Client: One proline stands out on this target. In the modelled complex, two tryptophans and a valine from the binder's third loop gather around it. The target is a DUF2785 domain-containing protein from Bacillales, possibly one domain of it, and the binder is a nanobody.
Target sequence: MNDTRTKLMLDLQRIEKDEYQLREGEQHQNFLPLLLQHIGDPQPELRDNLIYPMFYMWIKEENRFSGEELRSLLTVLTDENHLFYNIGSEDDPSVITRTFSALPIALIVQRHRQNPFFNQEEIEQLMHAMLRYYKEEKDLRGYLSIGGWAHSASHGADVFVELVQCEESSVAMLREVLLAISGMLHNGRHIFSDEDDERLVKDRGYDD
Starting binder sequence: EVQLVESGGGLVQAGGSLRLSCVASGIKLSRNTLAWYRQPPGNERDWVATIGSRSTNYADSVKGRFTVSRDNAKNTLYLQMNSLEPEDTATYYCWDWSNVIWGQGTLVTVSS

In silico complex, binder last:
């Protein structure tokens, strides 16, 4: 039994019941490493119902992260252990870690759009990272029989939707985004059903 | 056995420089996102710098003065600290986001 995983679940369940408030002496930073370590957990109860809502509430609703913290968090989310974890692999669960890493990235960009903290170079770096993600991701299963949507194309599209709305985005970058989405949809025609295309646009967990 | 061990701390005059090292054993630092934090006396641990595979980020208070780097062949993370001020006095910790592990800390004291 993983004692740290079990403690994380209990702590997050408590925080959810407390309407996402932290007790005296607790900081969101105390939980963040474990949220990241388990972001691709095979159990949707932890991954979808506890970890993602913590990112959503603390980044978007409660604004607990400073711009400095969000820049650091973005560096972690876009690394070889998260967004690019085992990228290029198919028919294994590594896609879950990759796709669920994209979700808080979209939240960070939304936060930037509300009160900017990235400069243009940082936005361009993230755009290039997301374009590389779309290019290298080979596991395009829209819906897994166990664990629900893998959502690689949908969650990537969520980040692109936020990025194209940033003032820092150039026309050249917007063109690259459209080409990447078009390429994903062509590939998805081979792999995805029409329902998967609809879910790519609509099903994002808590935002629809 | 997994360890991060910081070194290079000490007493330095304001305006001076120090280079901190963090050597890992039992794990490889390559491909991991790593960070430096510091804890001033009597205060909470503050973020200093983060290094990923393609980017570095710095707290506003140290930007332009501190440089984070790594040497994958030596499995070592570095922090070059220039133009030190008394406000930089702290215990400096290295951190590995992937392995969820802290080093033991190295004390930097900047005298005026």
């Amino acid at each position: 039994m993983n004692d740290t995983r079990t403690k994380l679940m209990l702590d997050l369940q408590r925080i959810e019941k407390d309407e996402y408030q932290l007790r005296e002496g607790e900081q969101h930073q105390n939980f963040l490493p474990l949220l990241l370590q388990h972001i691709g957990d095979p159990q949707p109860e932890l991954r979808d119902n506890l970890i993602y809502p913590m990112f959503y509430m603390w980044i978007k609703e409660e604004n607990r992260f400073s711009g400095e913290e969000l820049r650091s968090l973005l560096t972690v989310l876009t690394d070889e252990n998260h967004l690019f974890y085992n990228i290029g692999s198919e028919d294994d669960p590594s896609v879950i870690t990759r796709t669920f890493s994209a979700l808080p990235i979209a939240l960070i960009v939304q936060r930037h759009r509300q009160n900017p903290f990235f400069n243009q170079e940082e936005i361009e770096q993230l755009m290039h990272a997301m374009l590389r993600y779309y290019k290298e991701e080979k596991d395009l299963r829209g819906y897994l029989s166990i664990g629900g949507w893998a959502h690689s194309a949908s969650h990537g599209a969520d980040v692109f939707v936020e990025l194209v709305q940033c003032e820092e985005s150039s026309v050249a970058m917007l063109r690259e985004v459209l080409l990447a989405i078009s390429g994903m949809l062509h590939n998805g025609r081979h792999i995805f059903s029409d329902e998967d295309d609809e879910r790519l646009v609509k099903d994002r967990g808590y935002d629809d | 056995e997994v360890q991060l061990v910081e070194s290079g701390g000490g007493l330095v005059q304001a305006g001076g420089s120090l280079r901190l090292s963090c050597v890992a054993s039992g794990i490889k630092l390559s491909r991991n996102t790593l960070a430096w934090y510091r804890q001033p006396p009597g205060n909470e641990r503050d973020w200093v710098a983060t290094i990923g595979s393609r980017s570095t980020n710095y707290a506003d208070s140290v930007k332009g003065r501190f440089t984070v780097s790594r040497d994958n062949a030596k499995n070592t993370l570095y922090l070059q600290m220039n133009s030190l001020e008394p406000e930089d006095t702290a215990t400096y910790y290295c951190w590995d986001w992937s392995n969820v592990i802290w080093g033991q800390g190295t004390l930097v004291t900047v005298s005026s």

Consultant: That proline is P33, counting straight along the chain. Beside it, the target's L32, L36 and V76 form a greasy patch. Nearby lie a loop with D79, E80 and N81, and a more polar helical stretch with R71, S72 and T75. Every structure and binding effect discussed here is calculated; none has been measured.

Client: Start with W97 in CDR3, which lies against the target's L32, P33, L36 and V76. Had the designers chosen W97->L, would the binder be expected to hold the target more firmly?

Consultant: No, far less firmly, by prediction. The mutant has no reliably modelled placement on the target, so the starting design stays the current lead. Leucine is greasy too, but it is smaller and not aromatic, so it probably fills the patch poorly.

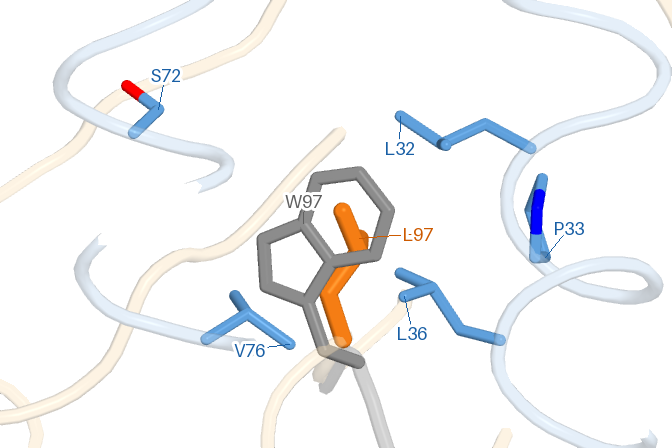
W97->L in close-up, with the old side chain gray, the new one orange and the target's L32, P33, L36, S72 and V76 blue. Only one of the repeated predictions is pictured each time, with dashes for its possible hydrogen bonds; the text follows the consensus of the predictions, so the two can differ.

Client: V100, also in CDR3, touches the target's P33 and Q37. I'm deciding whether to order the V100->I mutant. Is it predicted to bind better or worse than the current lead?

Consultant: Better; predicted binding improves, and this becomes the current lead. I100 keeps both contacts, and the binder's R54 now also rests against the target's R132. The likely gain is isoleucine's slightly larger greasy surface.

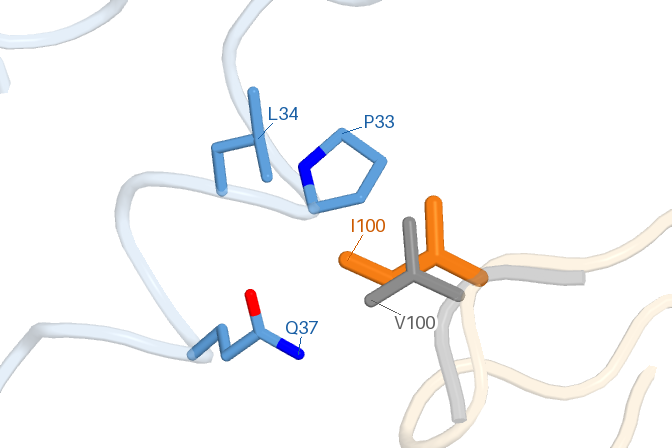
V100->I in close-up, with the target's P33, L34 and Q37.

Client: R31 in CDR1 lies against the target's E80 and forms a salt bridge with it. Give a verdict on R31->G: tighter, looser or the same predicted binding?

Consultant: Much looser, according to the predictions, so the current lead stands. G31 only grazes the target's E80 and N81. Glycine has no side chain, so the loss of the positive charge facing E80 plausibly explains the drop.

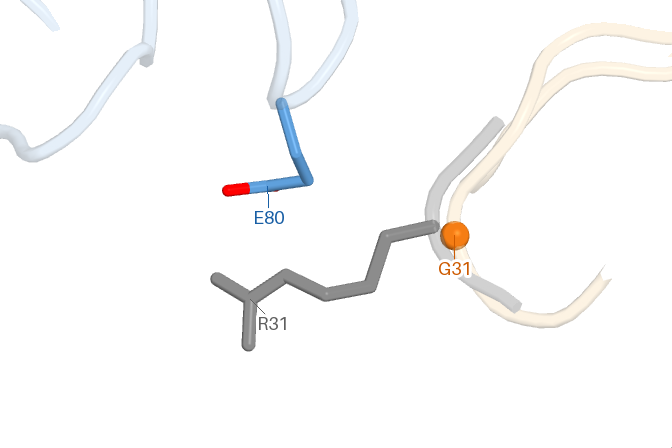
R31->G in close-up, with the target's E80.

Client: S53 in CDR2 makes only slight contact with that same E80. Had the designers chosen S53->T, would the predicted grip be firmer?

Consultant: No, less firm, and the current lead is unchanged. T53 actually makes fuller contact with the target's E80, so the contacts don't explain the predicted loss.

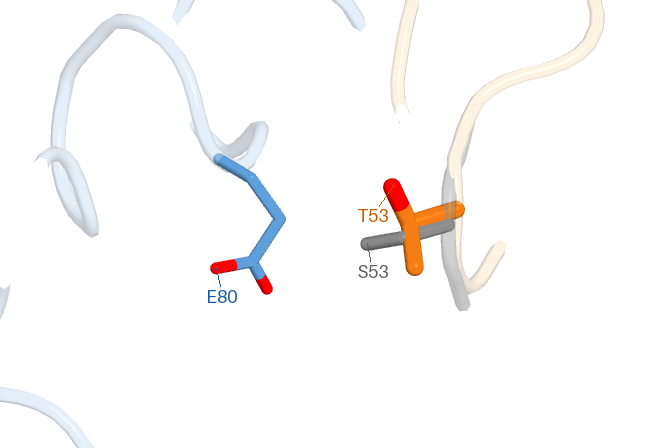
S53->T in close-up, with the target's E80.

Client: N32 in CDR1 hydrogen-bonds to the target's N81. If I order the N32->T mutant, should I expect better or worse binding than the current lead's?

Consultant: Worse; binding is predicted to drop, and the current lead remains. T32 has just a faint contact with the target's N81, and the hydrogen bond is gone. Losing that polar link probably costs more than threonine returns.

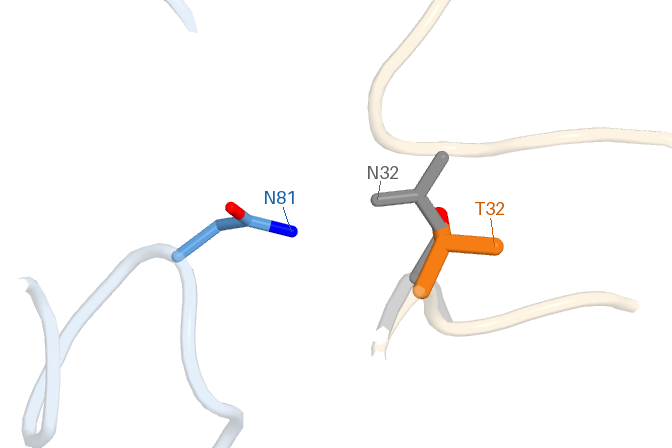
N32->T in close-up, with the target's N81.

Client: S98 in CDR3 also hydrogen-bonds to the target's N81. What is the verdict on S98->L: tighter, looser or the same?

Consultant: Tighter, as modelled, and the substitution is carried forward into the current lead. L98 gives up the hydrogen bond and lies against the target's N81 instead. The contacts alone don't show why that exchange pays.

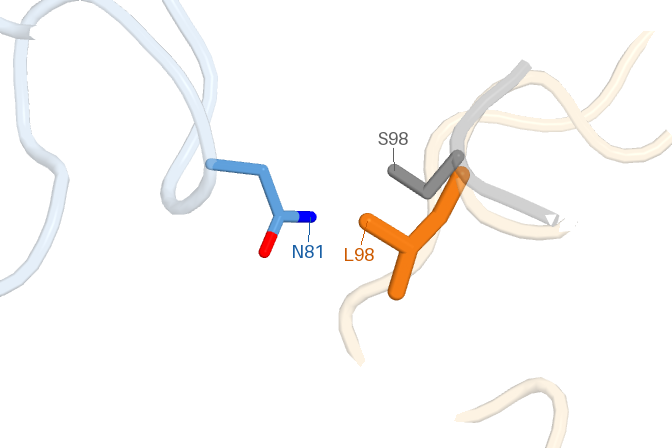
S98->L in close-up, with the target's N81.

Client: S55 in CDR2 just brushes the target's T75. Had the designers chosen S55->E, would the binder be predicted to hold on more firmly?

Consultant: No, less firmly, so the current lead stays. E55 reaches toward the target's T75, T78 and Q125 but touches them only lightly. None of the three carries a charge, so the new negative charge probably finds no partner among them.

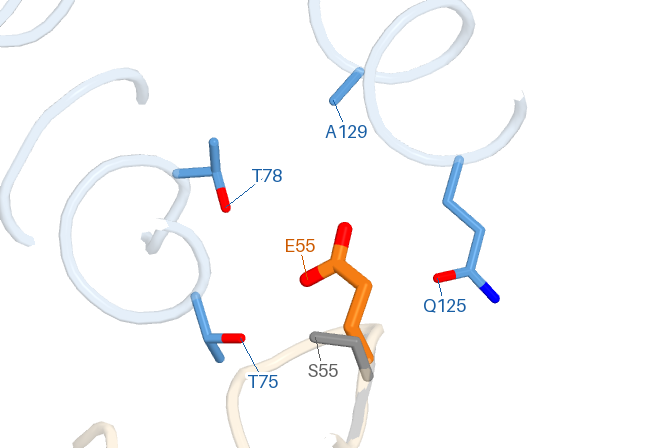
S55->E in close-up, with the target's T75, T78, Q125 and A129.

Client: Back to CDR3, where I100 now lies against the target's P33 and Q37. Is the I100->T mutant expected to bind better or worse than the current lead?

Consultant: Much worse, by prediction, and the current lead holds. T100 keeps only a weak contact with the target's P33. Threonine is smaller and more polar, a likely poor match for a spot beside proline.

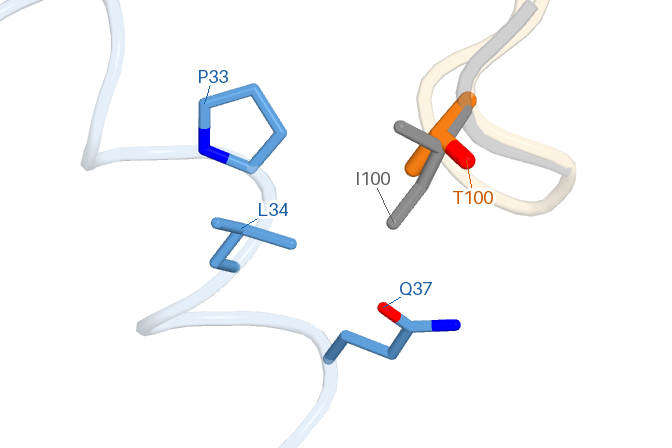
I100->T in close-up, with the target's P33, L34 and Q37.

Client: R54 in CDR2 rests against the target's R132, although both are positively charged. Your verdict on R54->A: tighter, looser or the same?

Consultant: About the same predicted binding, so the current lead is kept. A54 has no lasting contact with the target. Perhaps the contact R54 makes is offset by the repulsion between like charges.

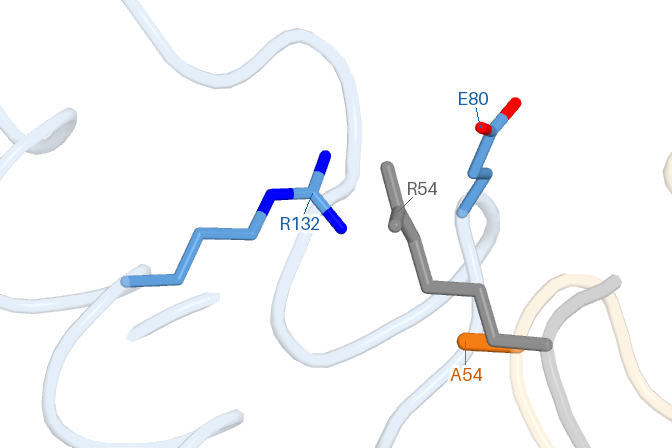
R54->A in close-up, with the target's E80 and R132.

Client: N57 in CDR2 hydrogen-bonds to the target's R71 and T75. Had the designers chosen N57->L, would the modelled grip be firmer?

Consultant: No, far less firm, and the current lead stays as it is. L57 still lies against the target's R71, but both hydrogen bonds disappear, as does one from the backbone of the binder's Y58 to R71. Leucine's side chain cannot hydrogen-bond, which probably matters at this polar spot.

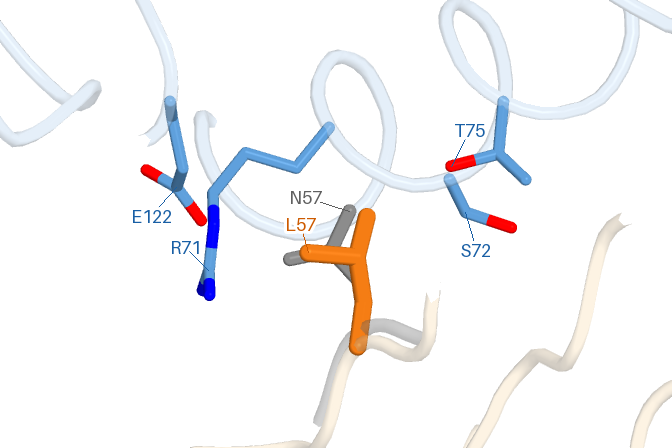
N57->L in close-up, with the target's R71, S72, T75 and E122.

Client: L98 in CDR3 now lies against the target's N81. Is the L98->I mutant predicted to be better or worse than the current lead?

Consultant: Much worse, so L98 stays in the current lead. I98 lies against the same N81, and the two side chains are equally large and greasy. The contacts leave this drop unexplained; greasiness alone is evidently not what the model rewards here.

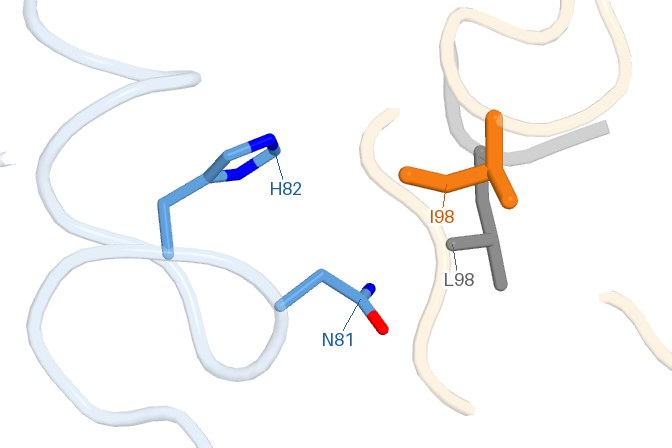
L98->I in close-up, with the target's N81 and H82.

Client: S55 is still in place, brushing the target's T75. What about S55->L: tighter, looser or the same?

Consultant: Tighter, the predictions say, and the mutant becomes the current lead. L55 settles against the target's L74, T75, T78 and Q125. The binder's S53 gains a hydrogen bond to the backbone of E80, and R54 reaches F84, while I100 loses its contact with Q37. Leucine's larger, uncharged side chain probably suits this surface.

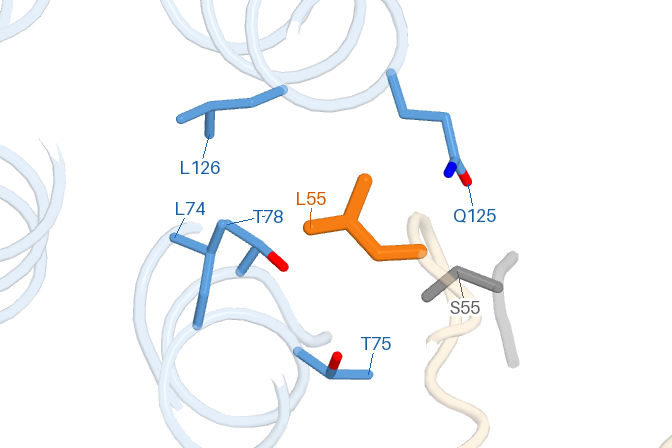
S55->L in close-up, with the target's L74, T75, T78, Q125 and L126.

Client: T33 in CDR1 touches the target's T75, V76 and D79, and hydrogen-bonds to D79. Had the designers chosen T33->M, would the binder be expected to hold more firmly?

Consultant: No, far less firmly, and the current lead remains. The model finds no dependable placement for this mutant. Methionine is bulkier and lacks threonine's hydroxyl, so it probably fits this mixed polar and greasy spot badly.

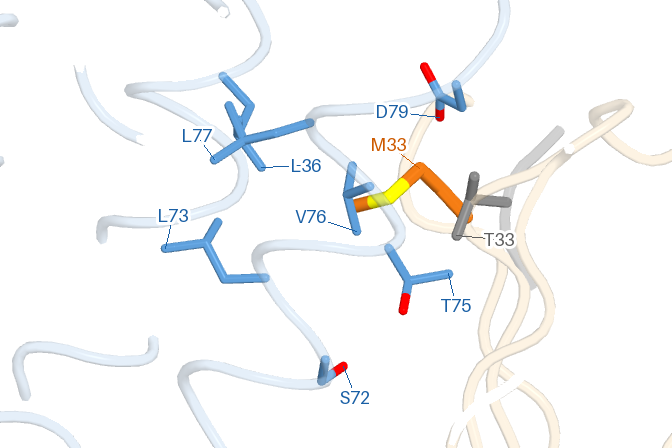
T33->M in close-up, the variant laid onto the earlier design's pose, with the target's L36, S72, L73, T75, V76, L77 and D79.

Client: A59, at the end of CDR2, only skims the target's E68 and R71. Should I expect the A59->Y mutant to bind better or worse than the current lead?

Consultant: Much worse, by prediction; the current lead is unchanged. Y59 does lie against the target's E68, but the backbone hydrogen bond from the binder's D60 to E68 is lost. The large ring probably disturbs its neighbourhood more than its own contact repays.

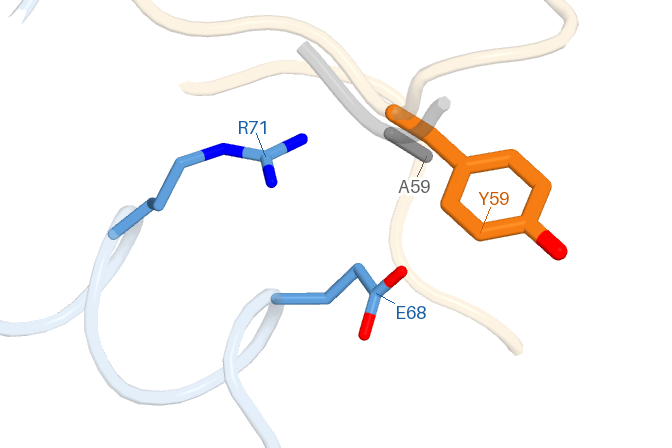
A59->Y in close-up, with the target's E68 and R71.

Client: T50 in CDR2 hydrogen-bonds to the target's S72 and lies against S72 and T75. Is T50->A tighter, looser or the same?

Consultant: About the same, as predicted, so the current lead stands. A50 keeps only T75. Elsewhere, the binder's N57 swaps its hydrogen bond to the backbone of R71 for one to Q125, and T33 loses touch with D79. The new bond may partly make up for the losses.

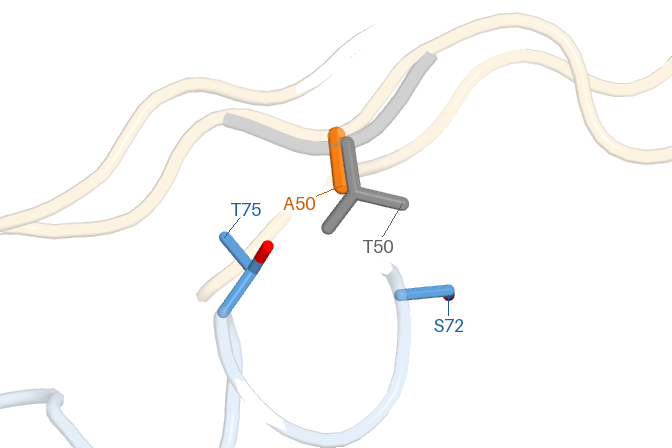
T50->A in close-up, with the target's S72 and T75.

Client: Which design comes out on top?

Consultant: The starting nanobody with V100->I/S98->L/S55->L, predicted to bind far better than the start. Each substitution improved the prediction when added alone to the lead of its time.
Final binder sequence: EVQLVESGGGLVQAGGSLRLSCVASGIKLSRNTLAWYRQPPGNERDWVATIGSRLTNYADSVKGRFTVSRDNAKNTLYLQMNSLEPEDTATYYCWDWLNIIWGQGTLVTVSS

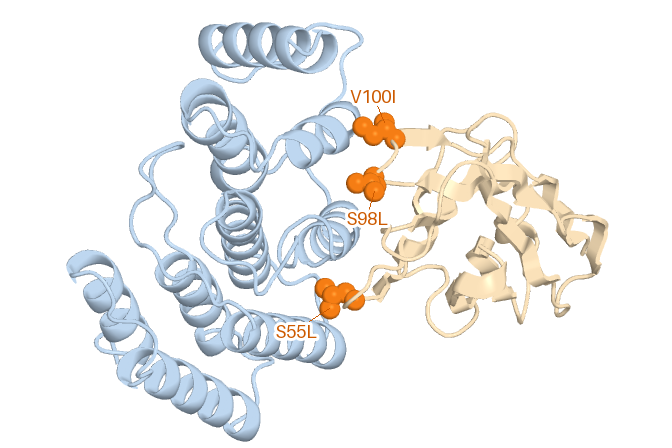
The whole final complex, target pale blue and binder pale orange, with the side chains that differ from the start as orange spheres.

Client: So what does this target want from a binder?

Consultant: The predictions favor a greasy CDR3 against the target's P33: tryptophan at 97, and isoleucine over valine at 100, with threonine far behind. At 98 they favor leucine, but not isoleucine, for reasons the contacts don't reveal.

In CDR1, they favor arginine at 31 to answer E80, asparagine at 32 for N81, and threonine at 33 beside V76 and D79.

In CDR2, position 55 does best with leucine, which spreads over L74, T75, T78 and Q125, while glutamate does worse than serine. Asparagine at 57 serves R71 and T75, serine beats threonine at 53, and 59 prefers small alanine to tyrosine. Positions 50 and 54 appear to tolerate alanine.

What to avoid is shrinking W97, removing the charge at 31, placing a negative charge at 55, or putting bulk at 33 or 59. Nor should contacts be counted as if all were equal: losing a hydrogen bond goes with a predicted drop at 32 but a gain at 98.